The starting design is a 74-residue helical minibinder set against an archaeal winged helix-turn-helix transcriptional regulator.

Target: MNLEPGNLVIQFFSSLADKTRLKIVLSLAEKPRTVNEIHNHLGKNNLTLSAISHQLKHLSDLNIVSYEKNGKEKLFSLSENICWCILKDAFSQFGRKVKIECKKCGESRK

Starting design: DDEEEQEVLLITFALFLHFIRSYRRRLRRSSGGGDSVLTAEELESIFEEMVRWYRRNIKNPRLRREMDRMLREL

This is the structural model for those sequences.
Amino acid sequence: MNLEPGNLVIQFFSSLADKTRLKIVLSLAEKPRTVNEIHNHLGKNNLTLSAISHQLKHLSDLNIVSYEKNGKEKLFSLSENICWCILKDAFSQFGRKVKIECKKCGESRK
Amino acid sequence: DDEEEQEVLLITFALFLHFIRSYRRRLRRSSGGGDSVLTAEELESIFEEMVRWYRRNIKNPRLRREMDRMLREL
């Protein structure tokens, strides 16, 4: 089981400060995706489906992503329990716009 | 290439600084709340630890100057 709240914060940002995991999170910020769709979206390097699946399990254990079953495959998405509005603000600092649905803050912060 | 990957890291640094900024503001407002899971002391320890980590992992001079700018504006 997870530990002190400070440890959860460090785990959260340490997880996001990984090149592969951040790319996975960003791909899910656009829309929900299966493992195959994430693999195809990332396209690069020698990432295997197994490696992406392991990264998704890590993110799921930290409640960063969640999934629902879609037939035989899992459809992954960003966890709705987290306020993702912070991603919008951060990306806008780099001139990038992302579509992120934020249930925690309501729609008024668009 | 390596520069693009380090730009991704810098984006997560911006996210982290945004979290720090927001949490500091929350701590200033929460005099009687108890909504805050972290004390100010804990937050600053996390901040220092993560800044050290980012400095070790972003080597590109342009991106390091941008990191330093973000820290000054914090």

The binder's first helix lies across a largely hydrophobic face of the target that includes F13, A17, L22, I86, F91 and F94. A loop and the second helix cover the target's P5, G6 and V9 and reach on to F13 and A17. All structures and outcomes here are computed predictions, untested by experiment. Each candidate is built on the current lead, initially this design, and compared with it.

## Candidate 1: E7S+L15R

Binder E7 forms a salt bridge with the target's R96, and L15 rests on its F13, I86 and L87. Against the lead, E7S+L15R is predicted to bind worse. No reliable pose emerges. Losing an ion pair and placing a charge among hydrophobic residues could each be costly.

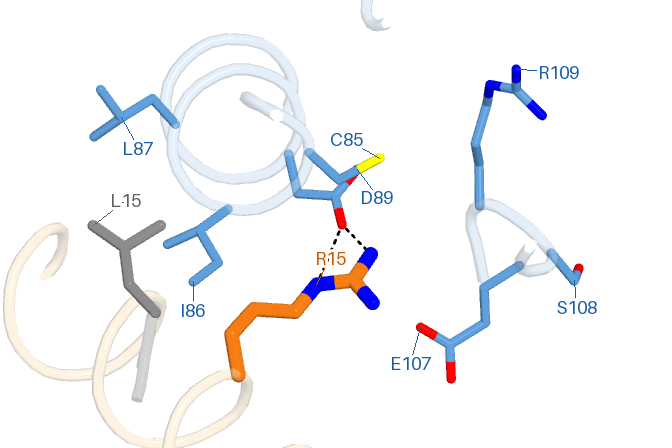
L15R near the target's I86, L87 and D89, with the old side chain gray, the new one orange and target residues blue. In every panel, a dashed line is a polar contact in that particular model; the discussion ignores those that don't recur across predictions.

## Candidate 2: L9F+T12F

Binder L9 contacts the target's A17, and T12 meets its L16, A17 and L22. These substitutions reduce predicted affinity, and the model cannot place the binder with confidence. The aromatic rings may be too bulky for this stretch.

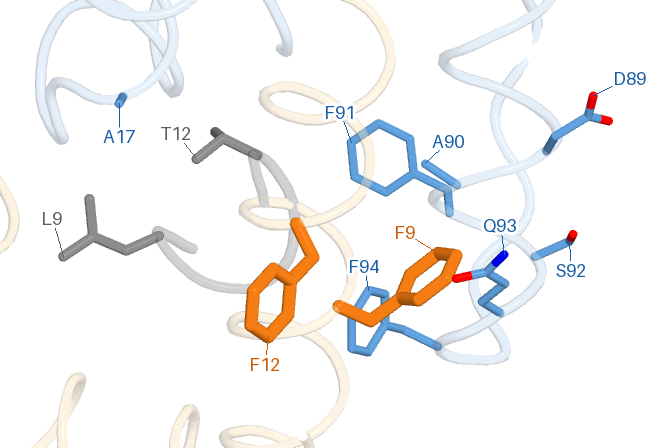
L9F+T12F laid onto the earlier pose, with the target's A17, A90, F91 and F94.

## Candidate 3: L15K+F16M

Binder L15 and F16 both touch the target's F13, with L15 also reaching I86 and L87. If L15K+F16M is applied, binding is expected to go down. The pose is again uncertain. As with arginine, a charge at position 15 is suspect, though F16M may contribute.

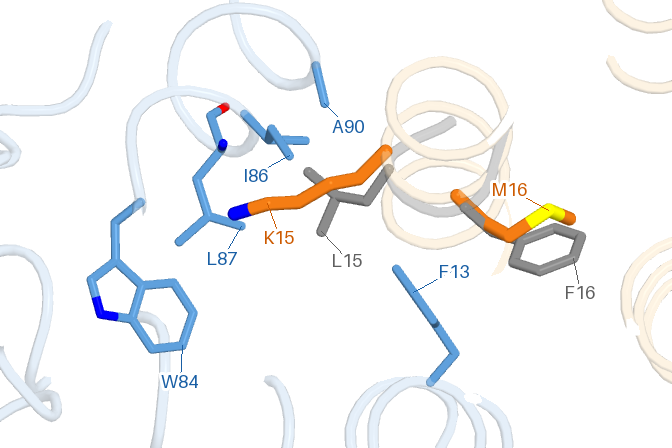
L15K+F16M laid onto the earlier pose, near the target's F13, I86 and L87.

## Candidate 4: L15W+M70Y

Binder L15 sits against the target's F13, I86 and L87, while M70 in the third helix grazes F94. Should the binder carry L15W+M70Y, its predicted affinity holds steady. W15 reaches the target's F12, L16, W84, I86 and L87, and Y70 settles on F94. These gains may be offset by the loss of binder E7's salt bridge and L10's contact with F94.

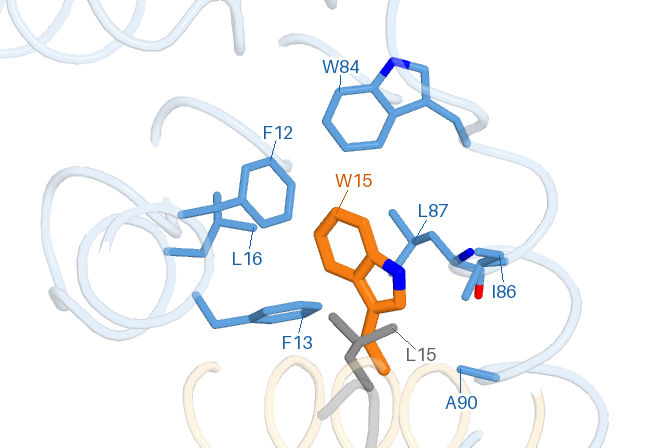
L15W among the target's F12, F13, L16, W84, I86 and L87.

## Candidate 5: I11F+Y54A

Binder I11 lies against the target's F91 and F94, and Y54 against its A17. The variant's modelled binding is about equal to the lead's. F11 adds the target's L22, A54 loses contact, and the pose shifts. Binder T12 and H18 gain hydrogen bonds, but the bridge to the target's R96 and contacts with I86 disappear, apparently an even trade.

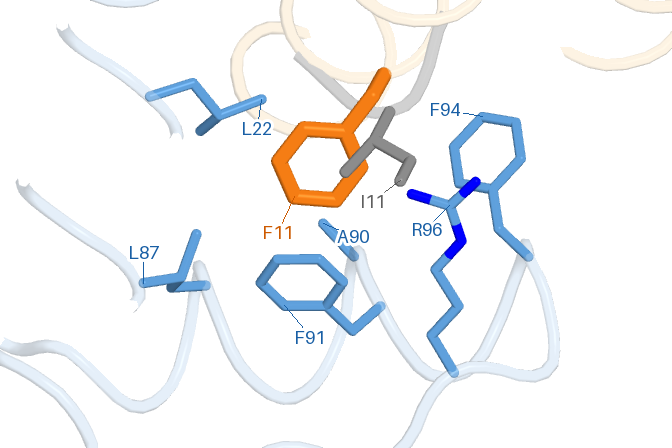
I11F with the target's L22, F91 and F94.

## Candidate 6: E5Q+T12I

Binder E5 leans on the target's K19, and T12 on its L16, A17 and L22. Together, the substitutions greatly enhance predicted affinity, and this candidate becomes the lead.

Q5 hydrogen-bonds to the target's backbone at A17 and K19, while I12 keeps threonine's partners and adds F13. Binder E4 gains a salt bridge to the target's K23, and V8 reaches A17 and D18. Glutamine can donate hydrogen bonds where glutamate cannot, and isoleucine keeps threonine's branching without bringing a hydroxyl into a nonpolar site. Either or both could explain the gain.

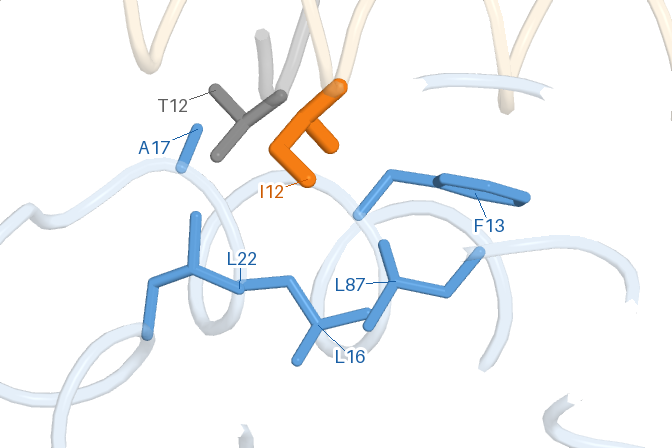
T12I with the target's F13, L16, A17 and L22.

## Candidate 7: E42R+M70R

Binder E42, in the second helix, has no lasting target contact, and M70 now rests on the target's F94. With E42R+M70R applied, predicted binding goes up, and both are carried forward.

R42 forms a salt bridge with the target's E4, hydrogen-bonds to N7 and touches G6. R70 retains F94 and adds a hydrogen bond to Q93. Arginine probably suits these edge positions because its long stem can cover nonpolar surface while its tip finds polar partners.

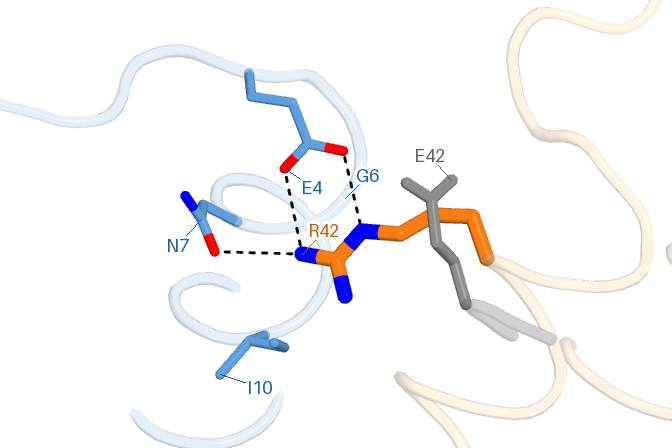
E42R beside the target's E4, G6 and N7.

## Candidate 8: L9I+I11F

Binder L9 now only brushes the target's A17, while I11 contacts F91 and F94. Should the binder carry L9I+I11F, its affinity is expected to fall. I9 presses on A17 and F11 adds the target's L22 and R96, but binder V8, L10 and L15 lose A17, F94 and F13 respectively. The new side chains may gain contacts at their neighbours' expense.

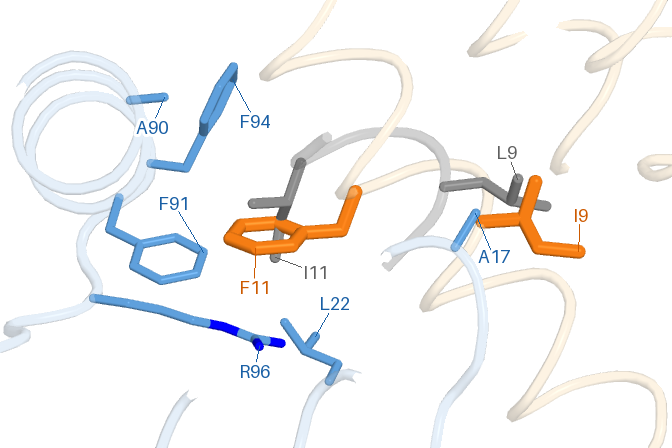
L9I+I11F with the target's A17, L22, F91, F94 and R96.

## Candidate 9: L15A+V37P

Binder L15 now meets the target's F13, I86 and A90, and V37, in the loop, touches its P5. This variant is predicted to bind better and takes over as the lead.

A15 only skims leucine's partners, P37 stays on P5, and binder H18 gains a hydrogen bond to the target's D89. Alanine may let the helix settle differently, or proline may stiffen the loop. Since tryptophan was tolerated at position 15, simple crowding is a doubtful explanation.

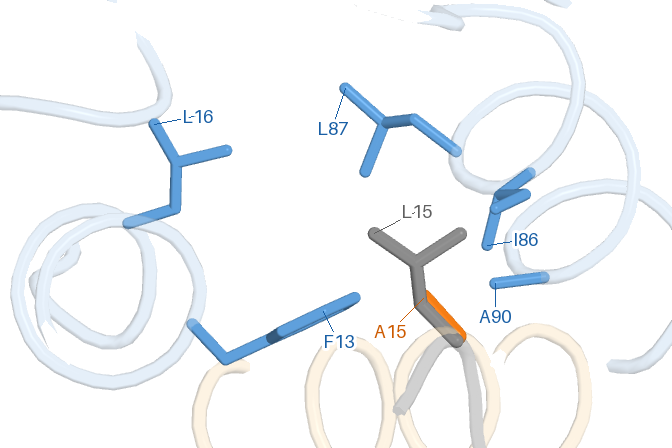
L15A facing the target's F13, I86 and A90.

## Candidate 10: E49L+R70P

Binder E49 grazes the target's I10, while R70 engages its Q93 and F94. The pair reduces predicted affinity. L49 gets no firmer hold, and P70 keeps only a glancing contact with Q93. Binder H18 trades its hydrogen bond to the target's D89 for one to Q93. Proline is the likelier culprit, since it removes arginine's contacts and can disrupt the third helix.

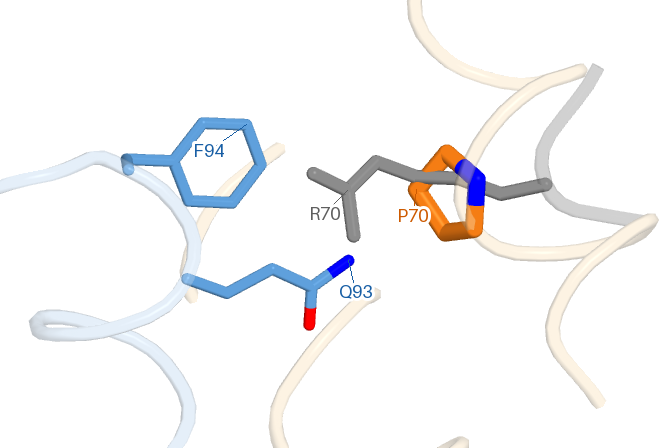
R70P beside the target's Q93 and F94.

## Candidate 11: I12Y+F16W

Binder I12 nestles among the target's F13, L16, A17 and L22, and F16 adjoins F13. If both are replaced in this way, binding is predicted to drop sharply. No dependable pose remains. Like the earlier phenylalanine, tyrosine may overfill position 12, although the larger ring at 16 could also clash.

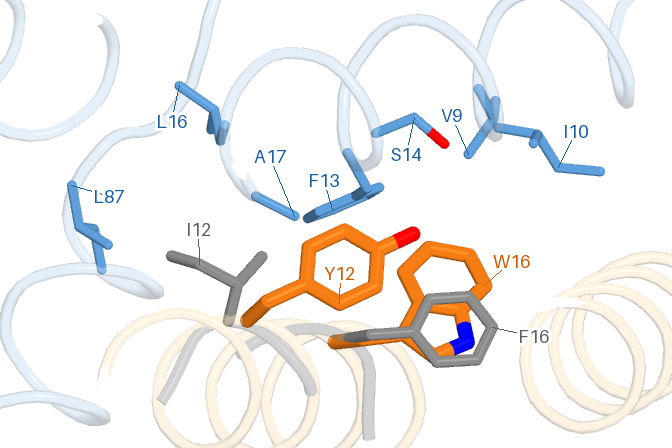
I12Y+F16W near the target's F13, L16 and A17.

## Candidate 12: A15G+F19V

Binder A15 lightly touches the target's F13, I86 and A90, and F19 covers its V9 and F13. Should the binder carry A15G+F19V, its computed affinity falls steeply. The model finds no convincing arrangement. Glycine may loosen the helix, and valine probably cannot span the surface that the ring covers.

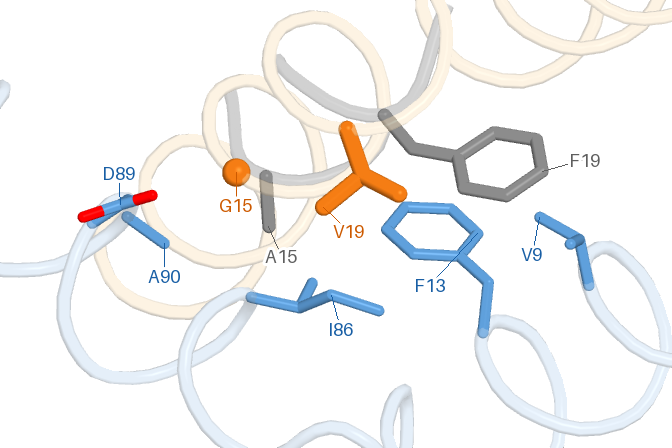
A15G+F19V with the target's V9, F13, I86 and A90.

## Candidate 13: E4W+F19K

Binder E4 lies along the target's K19 and pairs with K23, while F19 shields its V9 and F13. Set against the lead, this variant's predicted binding is far worse. Its placement is uncertain, plausibly because one substitution removes a salt bridge and the other brings charge onto a hydrophobic patch.

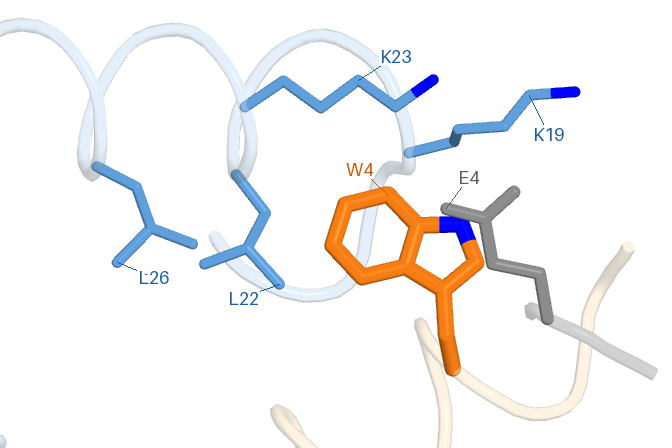
E4W near the target's K19, L22 and K23.

## Candidate 14: Q5R+L9V

Binder Q5 hydrogen-bonds to the target's backbone at A17 and K19, and L9 brushes A17. These substitutions strongly reduce predicted affinity. V9 contacts A17, but R5 finds no stable partner. Binder E4 loses its bridge to K23, and V8 loses A17 and D18. This reverses gains that arrived with E5Q+T12I, suggesting that glutamine anchors this end of the helix.

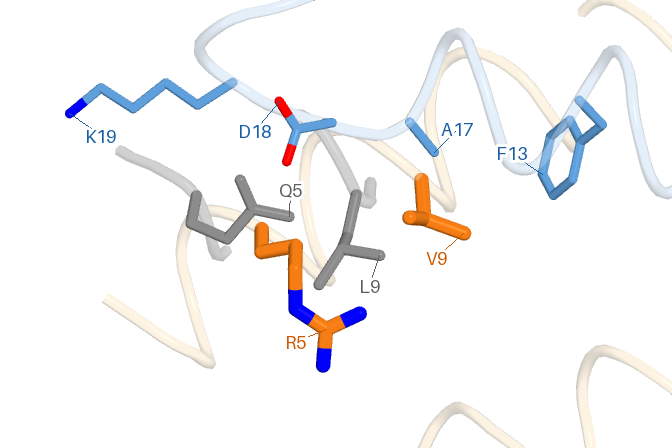
Q5R+L9V with the target's A17, D18 and K19.

## Candidate 15: E4A+Q5M

Binder E4 and Q5 hold the target's K23 and its backbone around K19, respectively. If E4A+Q5M is applied, modelled binding goes down a long way. A4 loses contact, M5 lies against K23, and the pose shifts, moving binder V8 from the target's A17, D18 and K19 to F91. New hydrophobic contacts apparently cannot replace the polar anchors.

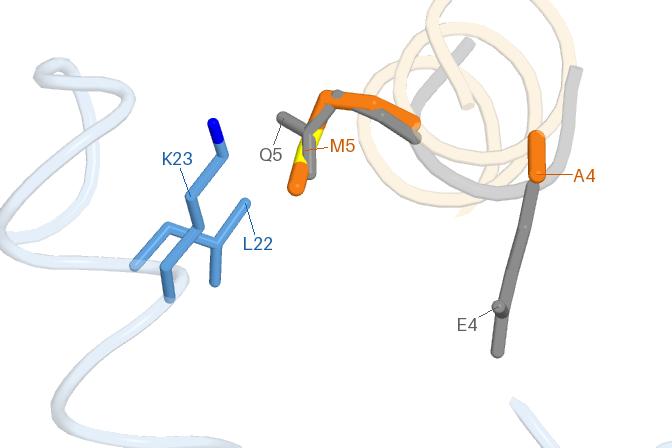
E4A+Q5M near the target's L22 and K23, with the old binder laid onto the new pose.

## Candidate 16: R25K+I46V

Binder R25 sits close to the like-charged R109 of the target, and I46 rests on its G6 and I10. Should the binder carry R25K+I46V, its affinity is expected to stay about level, so the lead stands. K25 has no persistent contact, while V46 keeps both partners and adds the target's V9. Both substitutions preserve side-chain character, which may explain the tolerance.

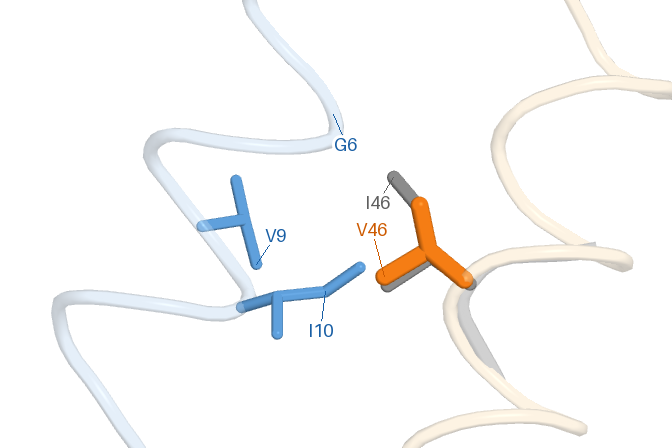
I46V against the target's G6, V9 and I10.

## Candidate 17: D2W+L9F

Binder D2 forms a salt bridge with the target's K19, and L9 lies at the edge of A17. The variant is predicted to bind far worse than the lead, and no trustworthy pose is found. The lost ion pair may matter, as may the ring at position 9, which also features in an earlier unfavorable pair.

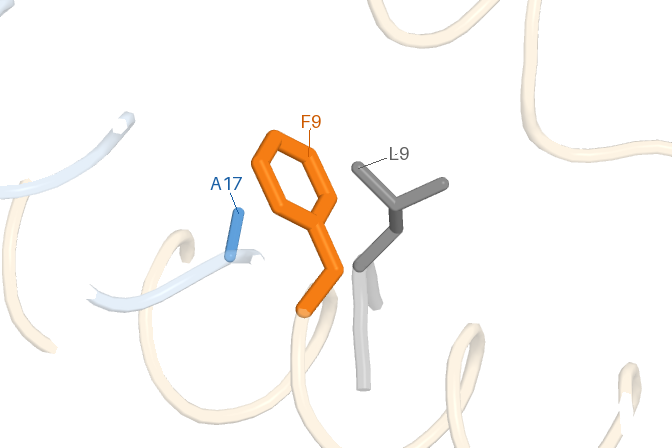
L9F beside the target's A17.

## What the target asks of a binder

The best design is candidate 9, which carries E5Q+T12I+L15A+V37P+E42R+M70R and is predicted to bind far better than the start.

Final design: DDEEQQEVLLIIFAAFLHFIRSYRRRLRRSSGGGDSPLTAERLESIFEEMVRWYRRNIKNPRLRREMDRRLREL

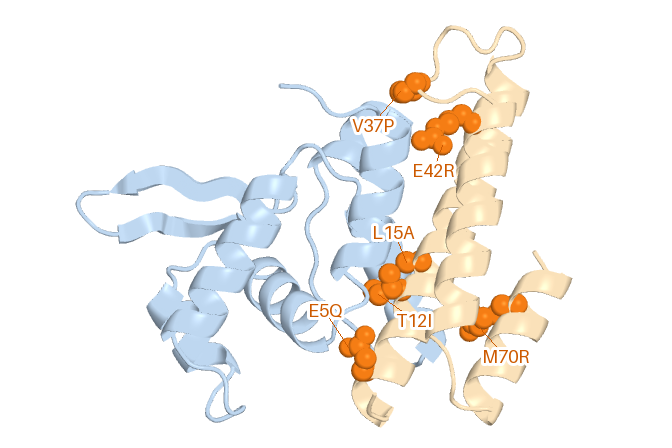
The final complex, with the target pale blue, the binder pale orange and side chains that differ from the start as orange spheres.

Because substitutions came in pairs, individual roles remain inferences. The predictions favor a hydrophobic core on the first helix: medium aliphatic side chains at binder positions 8, 11 and 12 against the target's A17, L22, F91 and F94, phenylalanines at 16 and 19 against F13, and an uncharged residue at 15, alanine in the best design. Binder P37, L38, I46, M50 and W53 extend this cover from the target's P5 to A17.

Around that core, they favor matched polar groups: acids at binder positions 2, 4 and 7 for the target's K19, K23 and R96, glutamine at 5 for its backbone, histidine at 18 for D89, and arginines at 42 and 70 for the target's E4, N7 and Q93. They argue against aromatic rings at binder positions 9 and 12, positive charge at 15 or 19, glycine or proline at helical contact sites, and giving up the polar anchors at the start of the first helix.